Client: The site I care about centres on a histidine in a proline-rich loop. It belongs to a cupin from a Rhodospirillales bacterium.

Target sequence: MIGDFNEIDIEGGWETPEGYPPTVGSKILSGGLDEANRTGRCTLLMRYLPGTDDPRVLSHDFFEEVWVLDGEMDWLDADGGIVQHIPKNSYVCRPPHVPHGPFRSKTGCLILVNFYYADEGE

Starting minibinder: MEFDKRPDEMTREEVLEFIHEVARLAREHGVRERFVRLMERGSVFYYERGIVSKEVLEDIYARYLSLKRKLAQ

Backbone model:
């Protein structure tokens, strides 16, 4: 809830977002995007079960920030080689239209994700 | 330069030129240089490695159309 500390139940209540492997769950912590009007922000918690493989390469018109709270991920190339290993406490901010993926998590991970529309100009 | 093809109709060379044109238009509209470079280099990185994502190409094409529309205003 906004304004109060809440203990998050990481054992249940996960929903797989559209297009994601069933091993990925998400919870909306606050906010929401209005993609039609290109407004808003949201904060999500995402859980990747061990062995998660998401082969997609994606891009979108909003900013994305990711923090790896626990576990790890790999960013993969086309033949499955590791472009970058992404350990706990890794952080990235992707401006709109920056492609990313594929990703894998051998041991699973918990990540905090912020999506938001913001001005790209100087 | 102008592009009147959809991404799935483009040759490899045309896609690369398209990525650079979107970057040029973004600069013209005042998108921060660091953001433009991340998008441009990131898109080229995948395309050179043969990772052709429909989602990424459609996203870049939508950006192209949006930038062109803003220039027409």
């Amino acid at each position: 809830m906004i304004g109060d500390f809440n203990e998050i139940d990481i054992e249940g209540g996960w929903e797989t977002p559209e297009g994601y492997p069933p091993t990925v769950g998400s919870k909306i912590l606050s906010g929401g995007l209005d993609e039609a009007n290109r407004t808003g922000r949201c904060t999500l918690l995402m859980r990747y079960l061990p062995g998660t493989d998401d082969p997609r390469v994606l891009s979108h018109d909003f900013f994305e920030e990711v923090w790896v709270l626990d576990g790890e991920m790999d960013w993969l190339d086309a033949d499955g080689g590791i472009v970058q290993h992404i350990p706990k406490n890794s952080y990235v901010c992707r401006p709109p239209h920056v492609p990313h993926g594929p990703f894998r998590s051998k041991t699973g991970c918990l990540i905090l994700v912020n999506f938001y529309y913001a001005d790209e100009g100087e | 330069m102008e592009f009147d093809k959809r991404p799935d109709e483009m040759t490899r060379e045309e896609v690369l030129e398209f990525i650079h044109e979107v970057a040029r238009l973004a600069r013209e509209h005042g998108v921060r240089e660091r953001f433009v470079r991340l998008m441009e280099r990131g898109s080229v990185f995948y395309y050179e490695r043969g990772i052709v994502s429909k989602e990424v190409l459609e996203d870049i094409y939508a950006r192209y159309l949006s930038l062109k529309r803003k220039l027409a205003q």

Consultant: That is the target's His97. Every structure and binding outcome here is computed, not measured. Mutated residues are always the binder's, and the partners they touch are the target's.

Client: In p.Met39Gln + p.Val56Ile, Met39 starts against His97, and Val56 against Val57, Leu58, Ser59 and Pro99. Is the target held more firmly?

Consultant: No, less firmly, the model predicts. Gln39 adds hydrogen bonds to Pro96 and Glu120, but Ile56 loses Ser59, and binder Ser53 loses its bond to Val57. The larger isoleucine may crowd that loop.

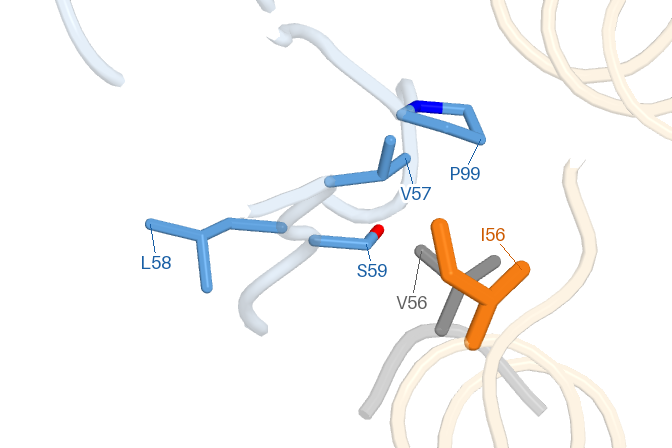
Binder p.Val56Ile beside target Val57, Leu58, Ser59 and Pro99, with the old side chain gray, the new orange and the target blue. These views use one predicted model apiece and draw its polar contacts as dashes; some don't hold up in repeat predictions, and the text doesn't count them.

Client: Both residues in p.Met39Trp + p.Arg63Glu touch His97, and Arg63 forms a salt bridge with Glu120. The predicted consequence?

Consultant: Decline, and a steep one. No reliable pose emerges. Tryptophan may be too bulky, or glutamate may repel Glu120.

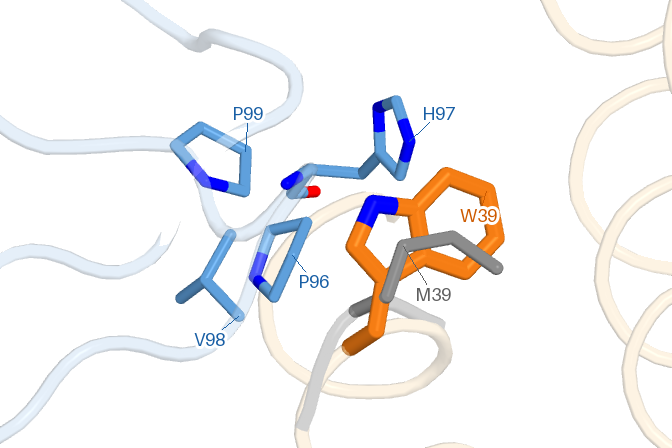
p.Met39Trp overlaid on the earlier pose, near target His97.

Client: For p.Arg32Lys + p.Phe35His, Arg32 bonds to the backbone of Glu120 and Gly121, while Phe35 touches Phe63, Pro95 and Glu120. Is affinity gained or lost?

Consultant: Gained, by prediction, making this the best design so far. Lys32 keeps the Glu120 backbone bond but drops the other. His35 preserves the ring's packing and adds a hydrogen bond to Glu120, which may help, though neither mutation appears alone.

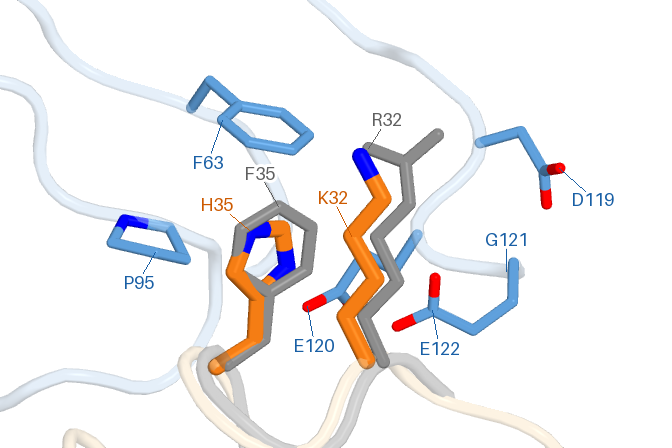
p.Arg32Lys + p.Phe35His among target Phe63, Pro95 and Glu120.

Client: Building on that, does p.Leu38Glu + p.Ile51Leu bind more firmly? Leu38 rests on Pro95, and Ile51 on Val57, Asp77 and Ala78.

Consultant: No, far less firmly in the model. Glu38 still meets Pro95, but Leu51 loses Val57 and binder Phe45 loses Val83. A charge against the nonpolar proline ring is plausibly costly.

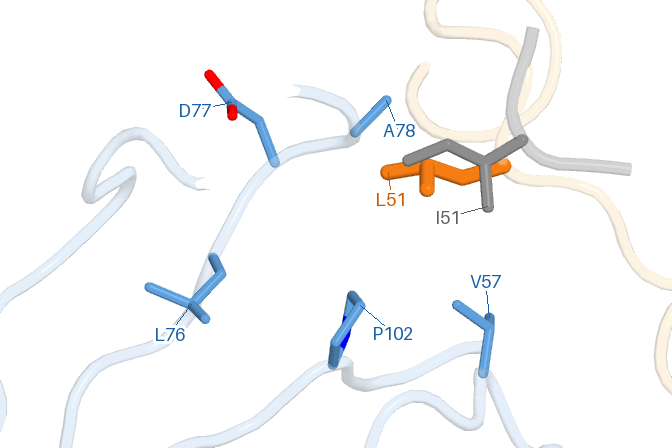
p.Ile51Leu near target Val57, Asp77 and Ala78.

Client: A verdict on p.Leu38Phe + p.Tyr46Leu? Besides Leu38 on Pro95, it replaces Tyr46, which contacts Val57, Pro99 and His100 and hydrogen-bonds to Trp75 and Gly101.

Consultant: Decline, predicted to be severe, with no dependable pose. Leucine cannot make either of tyrosine's hydrogen bonds, a likely contributor.

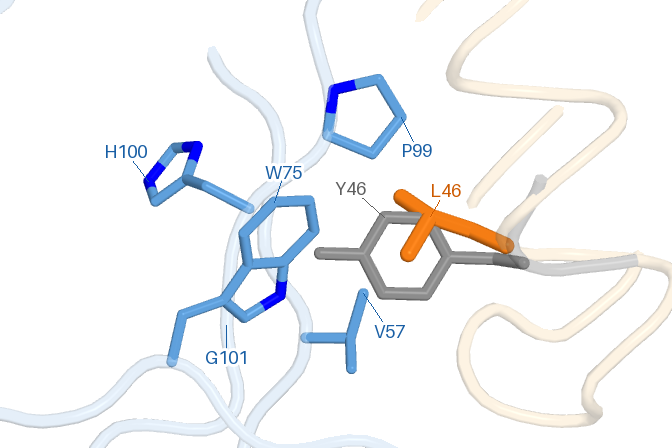
p.Tyr46Leu overlaid on the earlier pose, near target Trp75 and Gly101.

Client: Does p.Phe45Ser + p.Arg63Lys gain or lose affinity? Phe45 lies against Trp75 and Val83, and Arg63 against His97 and Glu120.

Consultant: It loses heavily in the prediction, and its placement is uncertain. Serine probably leaves that hydrophobic patch uncovered, though lysine may share the blame.

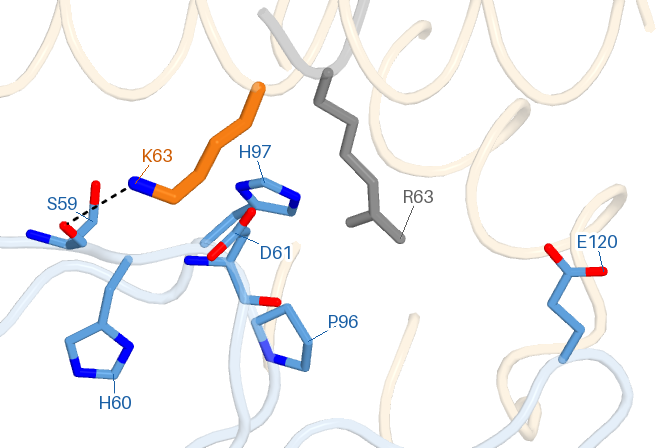
p.Arg63Lys near target His97 and Glu120.

Client: I'm curious whether p.Tyr46Phe + p.Asp59Glu holds more firmly. Tyr46 bonds to Trp75 and Gly101, and Asp59 to Ser59 and His97.

Consultant: No, the computed binding is much weaker, without a settled pose. Removing a hydroxyl and lengthening an acid could disrupt both sets of hydrogen bonds.

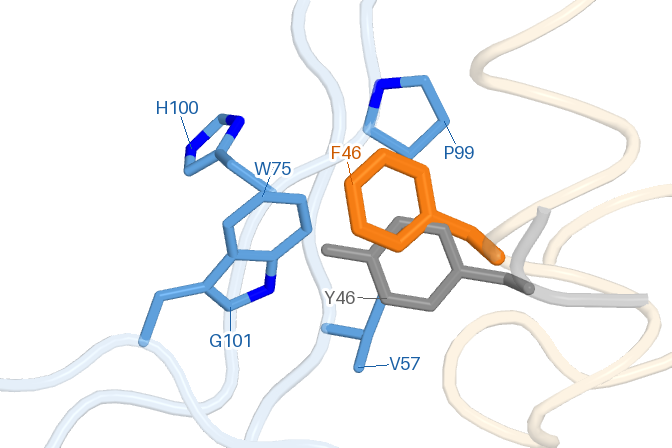
p.Tyr46Phe overlaid on the earlier pose, near target Trp75 and Gly101.

Client: Sum up p.Glu33Leu + p.Phe45Met. Glu33 only grazes Glu122, while Phe45 covers Trp75 and Val83.

Consultant: Decline. The predicted drop is large and the pose unreliable. Flexible methionine may be a poor substitute for a flat ring against tryptophan.

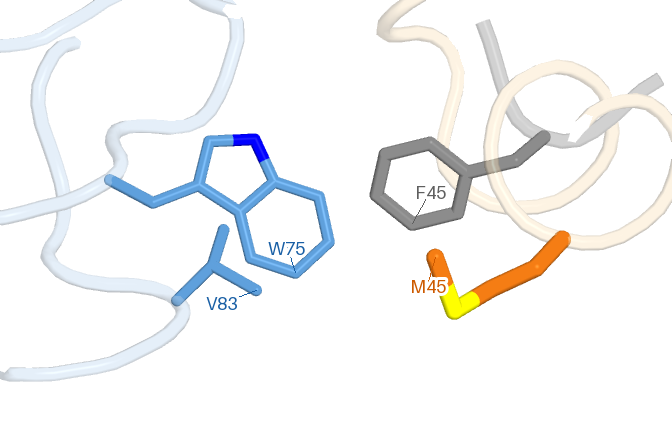
p.Phe45Met beside target Trp75 and Val83.

Client: Both residues in p.His35Ile + p.Leu38Glu touch Pro95, and His35 also meets Phe63 and bonds to Glu120. Gain or loss?

Consultant: A large predicted loss, with no trustworthy complex. Losing a ring and adding a charge may spoil the packing around Pro95.

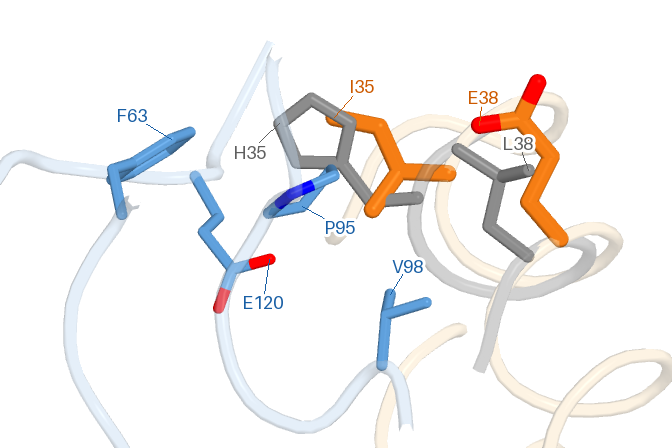
p.His35Ile + p.Leu38Glu overlaid on the earlier pose, near target Phe63 and Pro95.

Client: Would p.Gly42Ala + p.Val56Ala bind more firmly? Gly42 hardly reaches Pro99, and Val56 sits against Val57, Leu58 and Pro99.

Consultant: No, about as firmly, by prediction, so it isn't kept. Ala42 now rests on Pro99, while Ala56 only brushes its neighbours. The two effects may cancel.

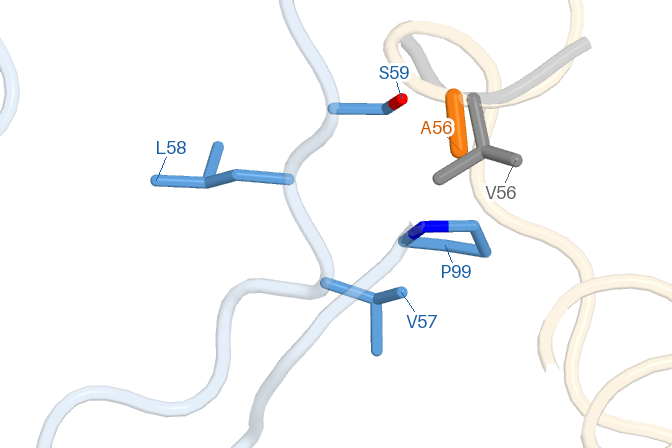
p.Val56Ala near target Val57, Leu58, Ser59 and Pro99.

Client: A word for p.Phe45Val + p.Asp59Asn? Phe45 has Trp75 and Val83 as partners, and Asp59 has Ser59, His60 and His97.

Consultant: Decline, a sharp one in the model, which cannot place the binder confidently. Valine may be too short, and neutral asparagine may make weaker hydrogen bonds.

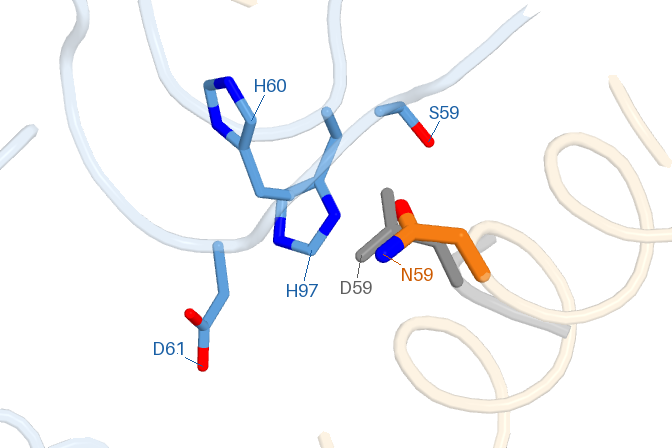
p.Asp59Asn near target Ser59, His60 and His97.

Client: Does p.His35Asn + p.Asp59Glu gain or lose? His35 contacts Phe63, Pro95 and Glu120, and Asp59 bonds to Ser59 and His97.

Consultant: Expected affinity falls a long way, and no pose is convincing. Asparagine offers less packing surface, while glutamate may overshoot aspartate's partners.

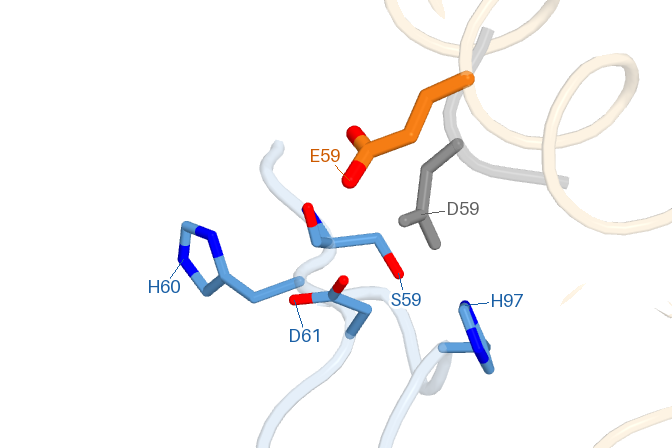
p.Asp59Glu overlaid on the earlier pose, near target Ser59 and His97.

Client: Is the grip firmer with p.Leu38Phe + p.Phe45Tyr? Leu38 leans on Pro95, and Phe45 on Trp75 and Val83.

Consultant: No, it is predicted to be looser. Phe38 additionally reaches Val98, but Tyr45 keeps only Trp75. Its hydroxyl may shift the ring away from Val83.

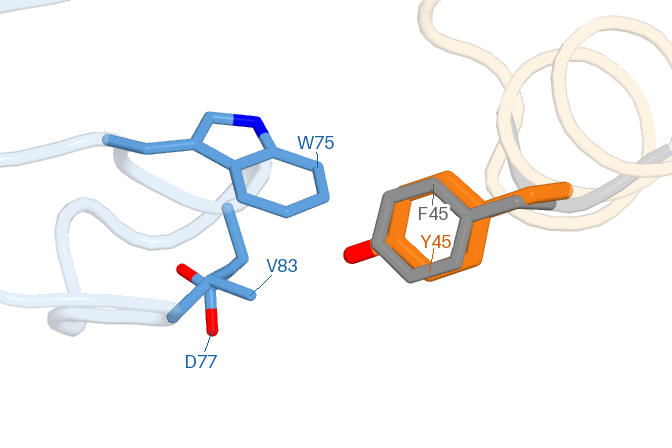
p.Phe45Tyr near target Trp75, Asp77 and Val83.

Client: And a verdict on p.Leu38Phe + p.Arg63Asp, where Leu38 touches Pro95 and Arg63 touches His97 and Glu120?

Consultant: Decline, computed as drastic, with the pose unresolved. Phe38 allowed a pose in the previous variant, so I suspect aspartate, which is short and may repel Glu120.

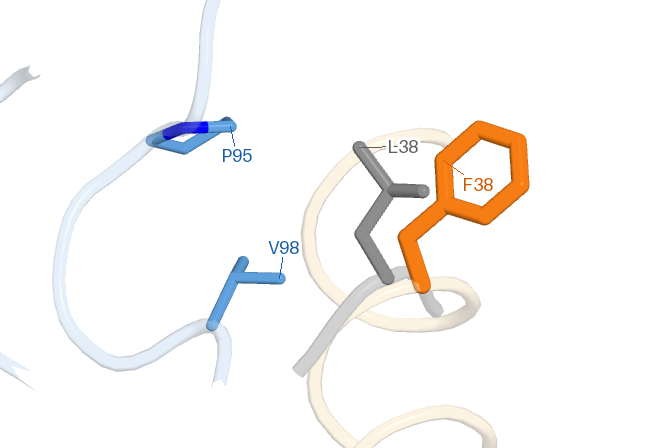
p.Leu38Phe overlaid on the earlier pose, near target Pro95 and Val98.

Client: In p.Ser43Pro + p.Arg63Lys, Ser43 just skims Pro99, while Arg63 contacts His97 and Glu120. Does affinity rise or fall?

Consultant: It falls greatly in the prediction, leaving no credible pose. Proline may distort the binder's second helix, and lysine lacks arginine's flat end for packing on His97.

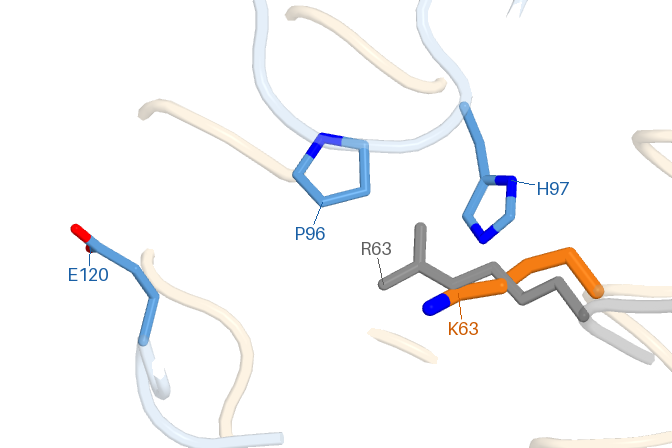
p.Arg63Lys near target Pro96, His97 and Glu120.

Client: Does p.Ser43Gln + p.Arg63Tyr bind more firmly? It replaces the same serine near Pro99 and arginine against His97 and Glu120.

Consultant: Yes, more firmly in the model, and it becomes the best design so far. Gln43 bonds to the His97 backbone and rests on Pro99. Tyr63 stays against His97 without the salt bridge, and binder His35 loses Glu120. Closer engagement of the His97 loop probably compensates, though the credit cannot be divided.

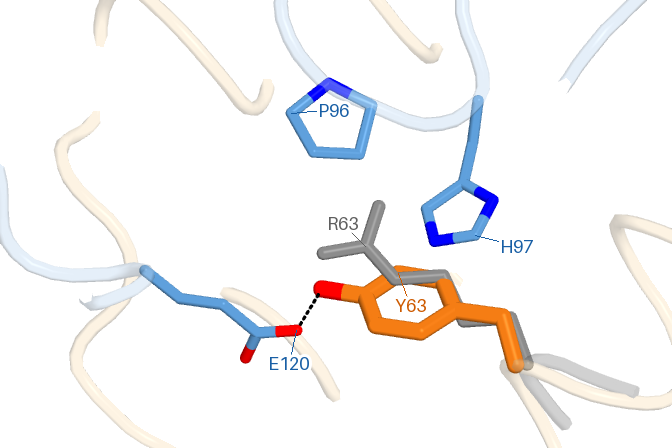
p.Arg63Tyr near target Pro96, His97 and Glu120.

Client: From there, a word for p.His35Leu + p.Val56Asn? His35 touches Phe63 and Pro95, and Val56 touches Val57, Leu58, Ser59 and Pro99.

Consultant: Decline, predicted to be deep, with no assured pose. Position 35 may need its ring, and polar asparagine may suit valine's largely nonpolar surroundings poorly.

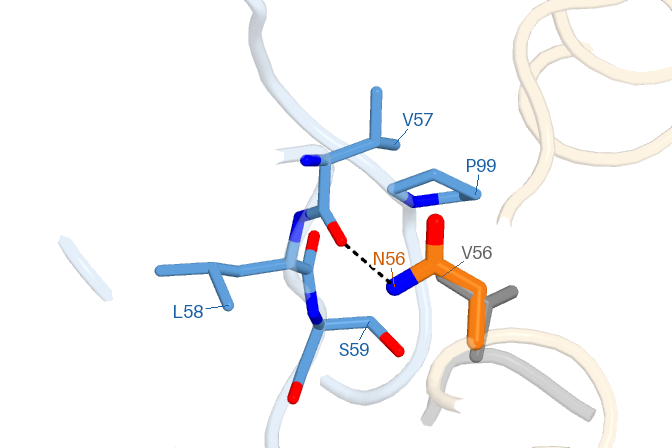
p.Val56Asn near target Val57, Leu58, Ser59 and Pro99.

Client: Does p.Arg41Lys + p.Ile51Leu gain or lose affinity? Arg41 has no lasting partner, and Ile51 touches Ala78.

Consultant: Neither; predicted affinity is about unchanged, so it isn't kept. Lys41 also lacks a partner, and Leu51 retains Ala78. That tolerance points to Glu38 as the earlier problem when Leu51 accompanied it, although the background differs.

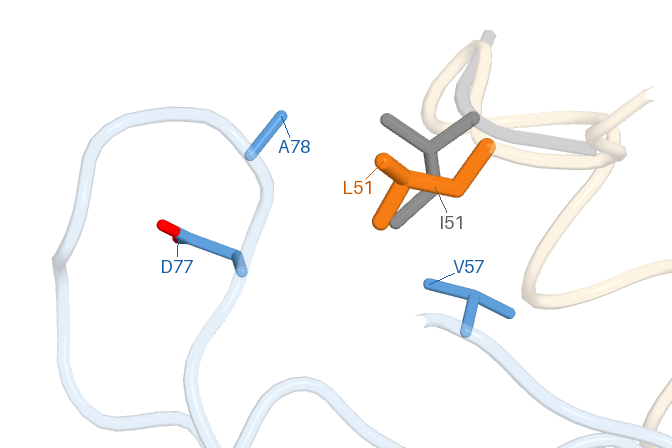
p.Ile51Leu near target Val57, Asp77 and Ala78.

Client: Which design is best overall?

Consultant: The one carrying p.Arg32Lys + p.Phe35His + p.Ser43Gln + p.Arg63Tyr. It is predicted to bind far better than the start, with a confidently modelled interface.

Final sequence: MEFDKRPDEMTREEVLEFIHEVARLAREHGVKERHVRLMERGQVFYYERGIVSKEVLEDIYAYYLSLKRKLAQ

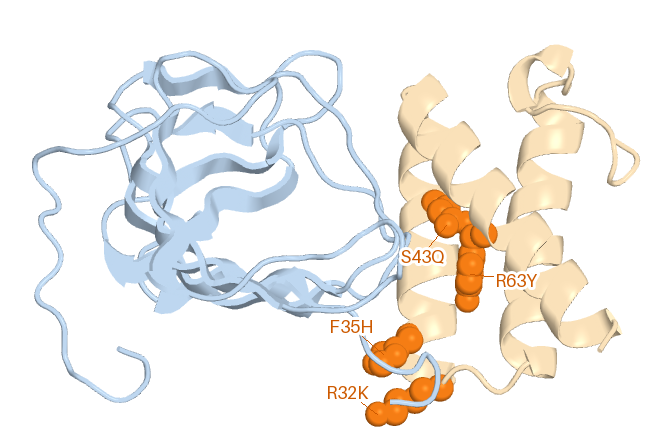
The final complex, with the target pale blue, the binder pale orange and the changed side chains as orange spheres.

Client: So what does this target want from a binder?

Consultant: The predictions favor surrounding the target's His97 loop, with binder Met39 and Tyr63 packing on the histidine, Asp59 hydrogen-bonding to it and to Ser59, and Gln43 reaching its backbone. They favor a ring at binder position 35 and leucine at 38 over target Pro95, phenylalanine at 45 over Trp75 and Val83, and tyrosine at 46 bonding to Trp75 and Gly101.

A small nonpolar side chain suits position 56, while 41 and 51 appear to tolerate conservative swaps. Target Glu120 is held by binder Lys32 through the backbone and by Lys70 through a salt bridge.

The predictions argue against acids at 38 or 63, proline at 43, losing the rings at 35 or 45, and replacing Tyr46 or Asp59, even with close relatives. Because the mutations come in pairs, each single-position preference remains an inference.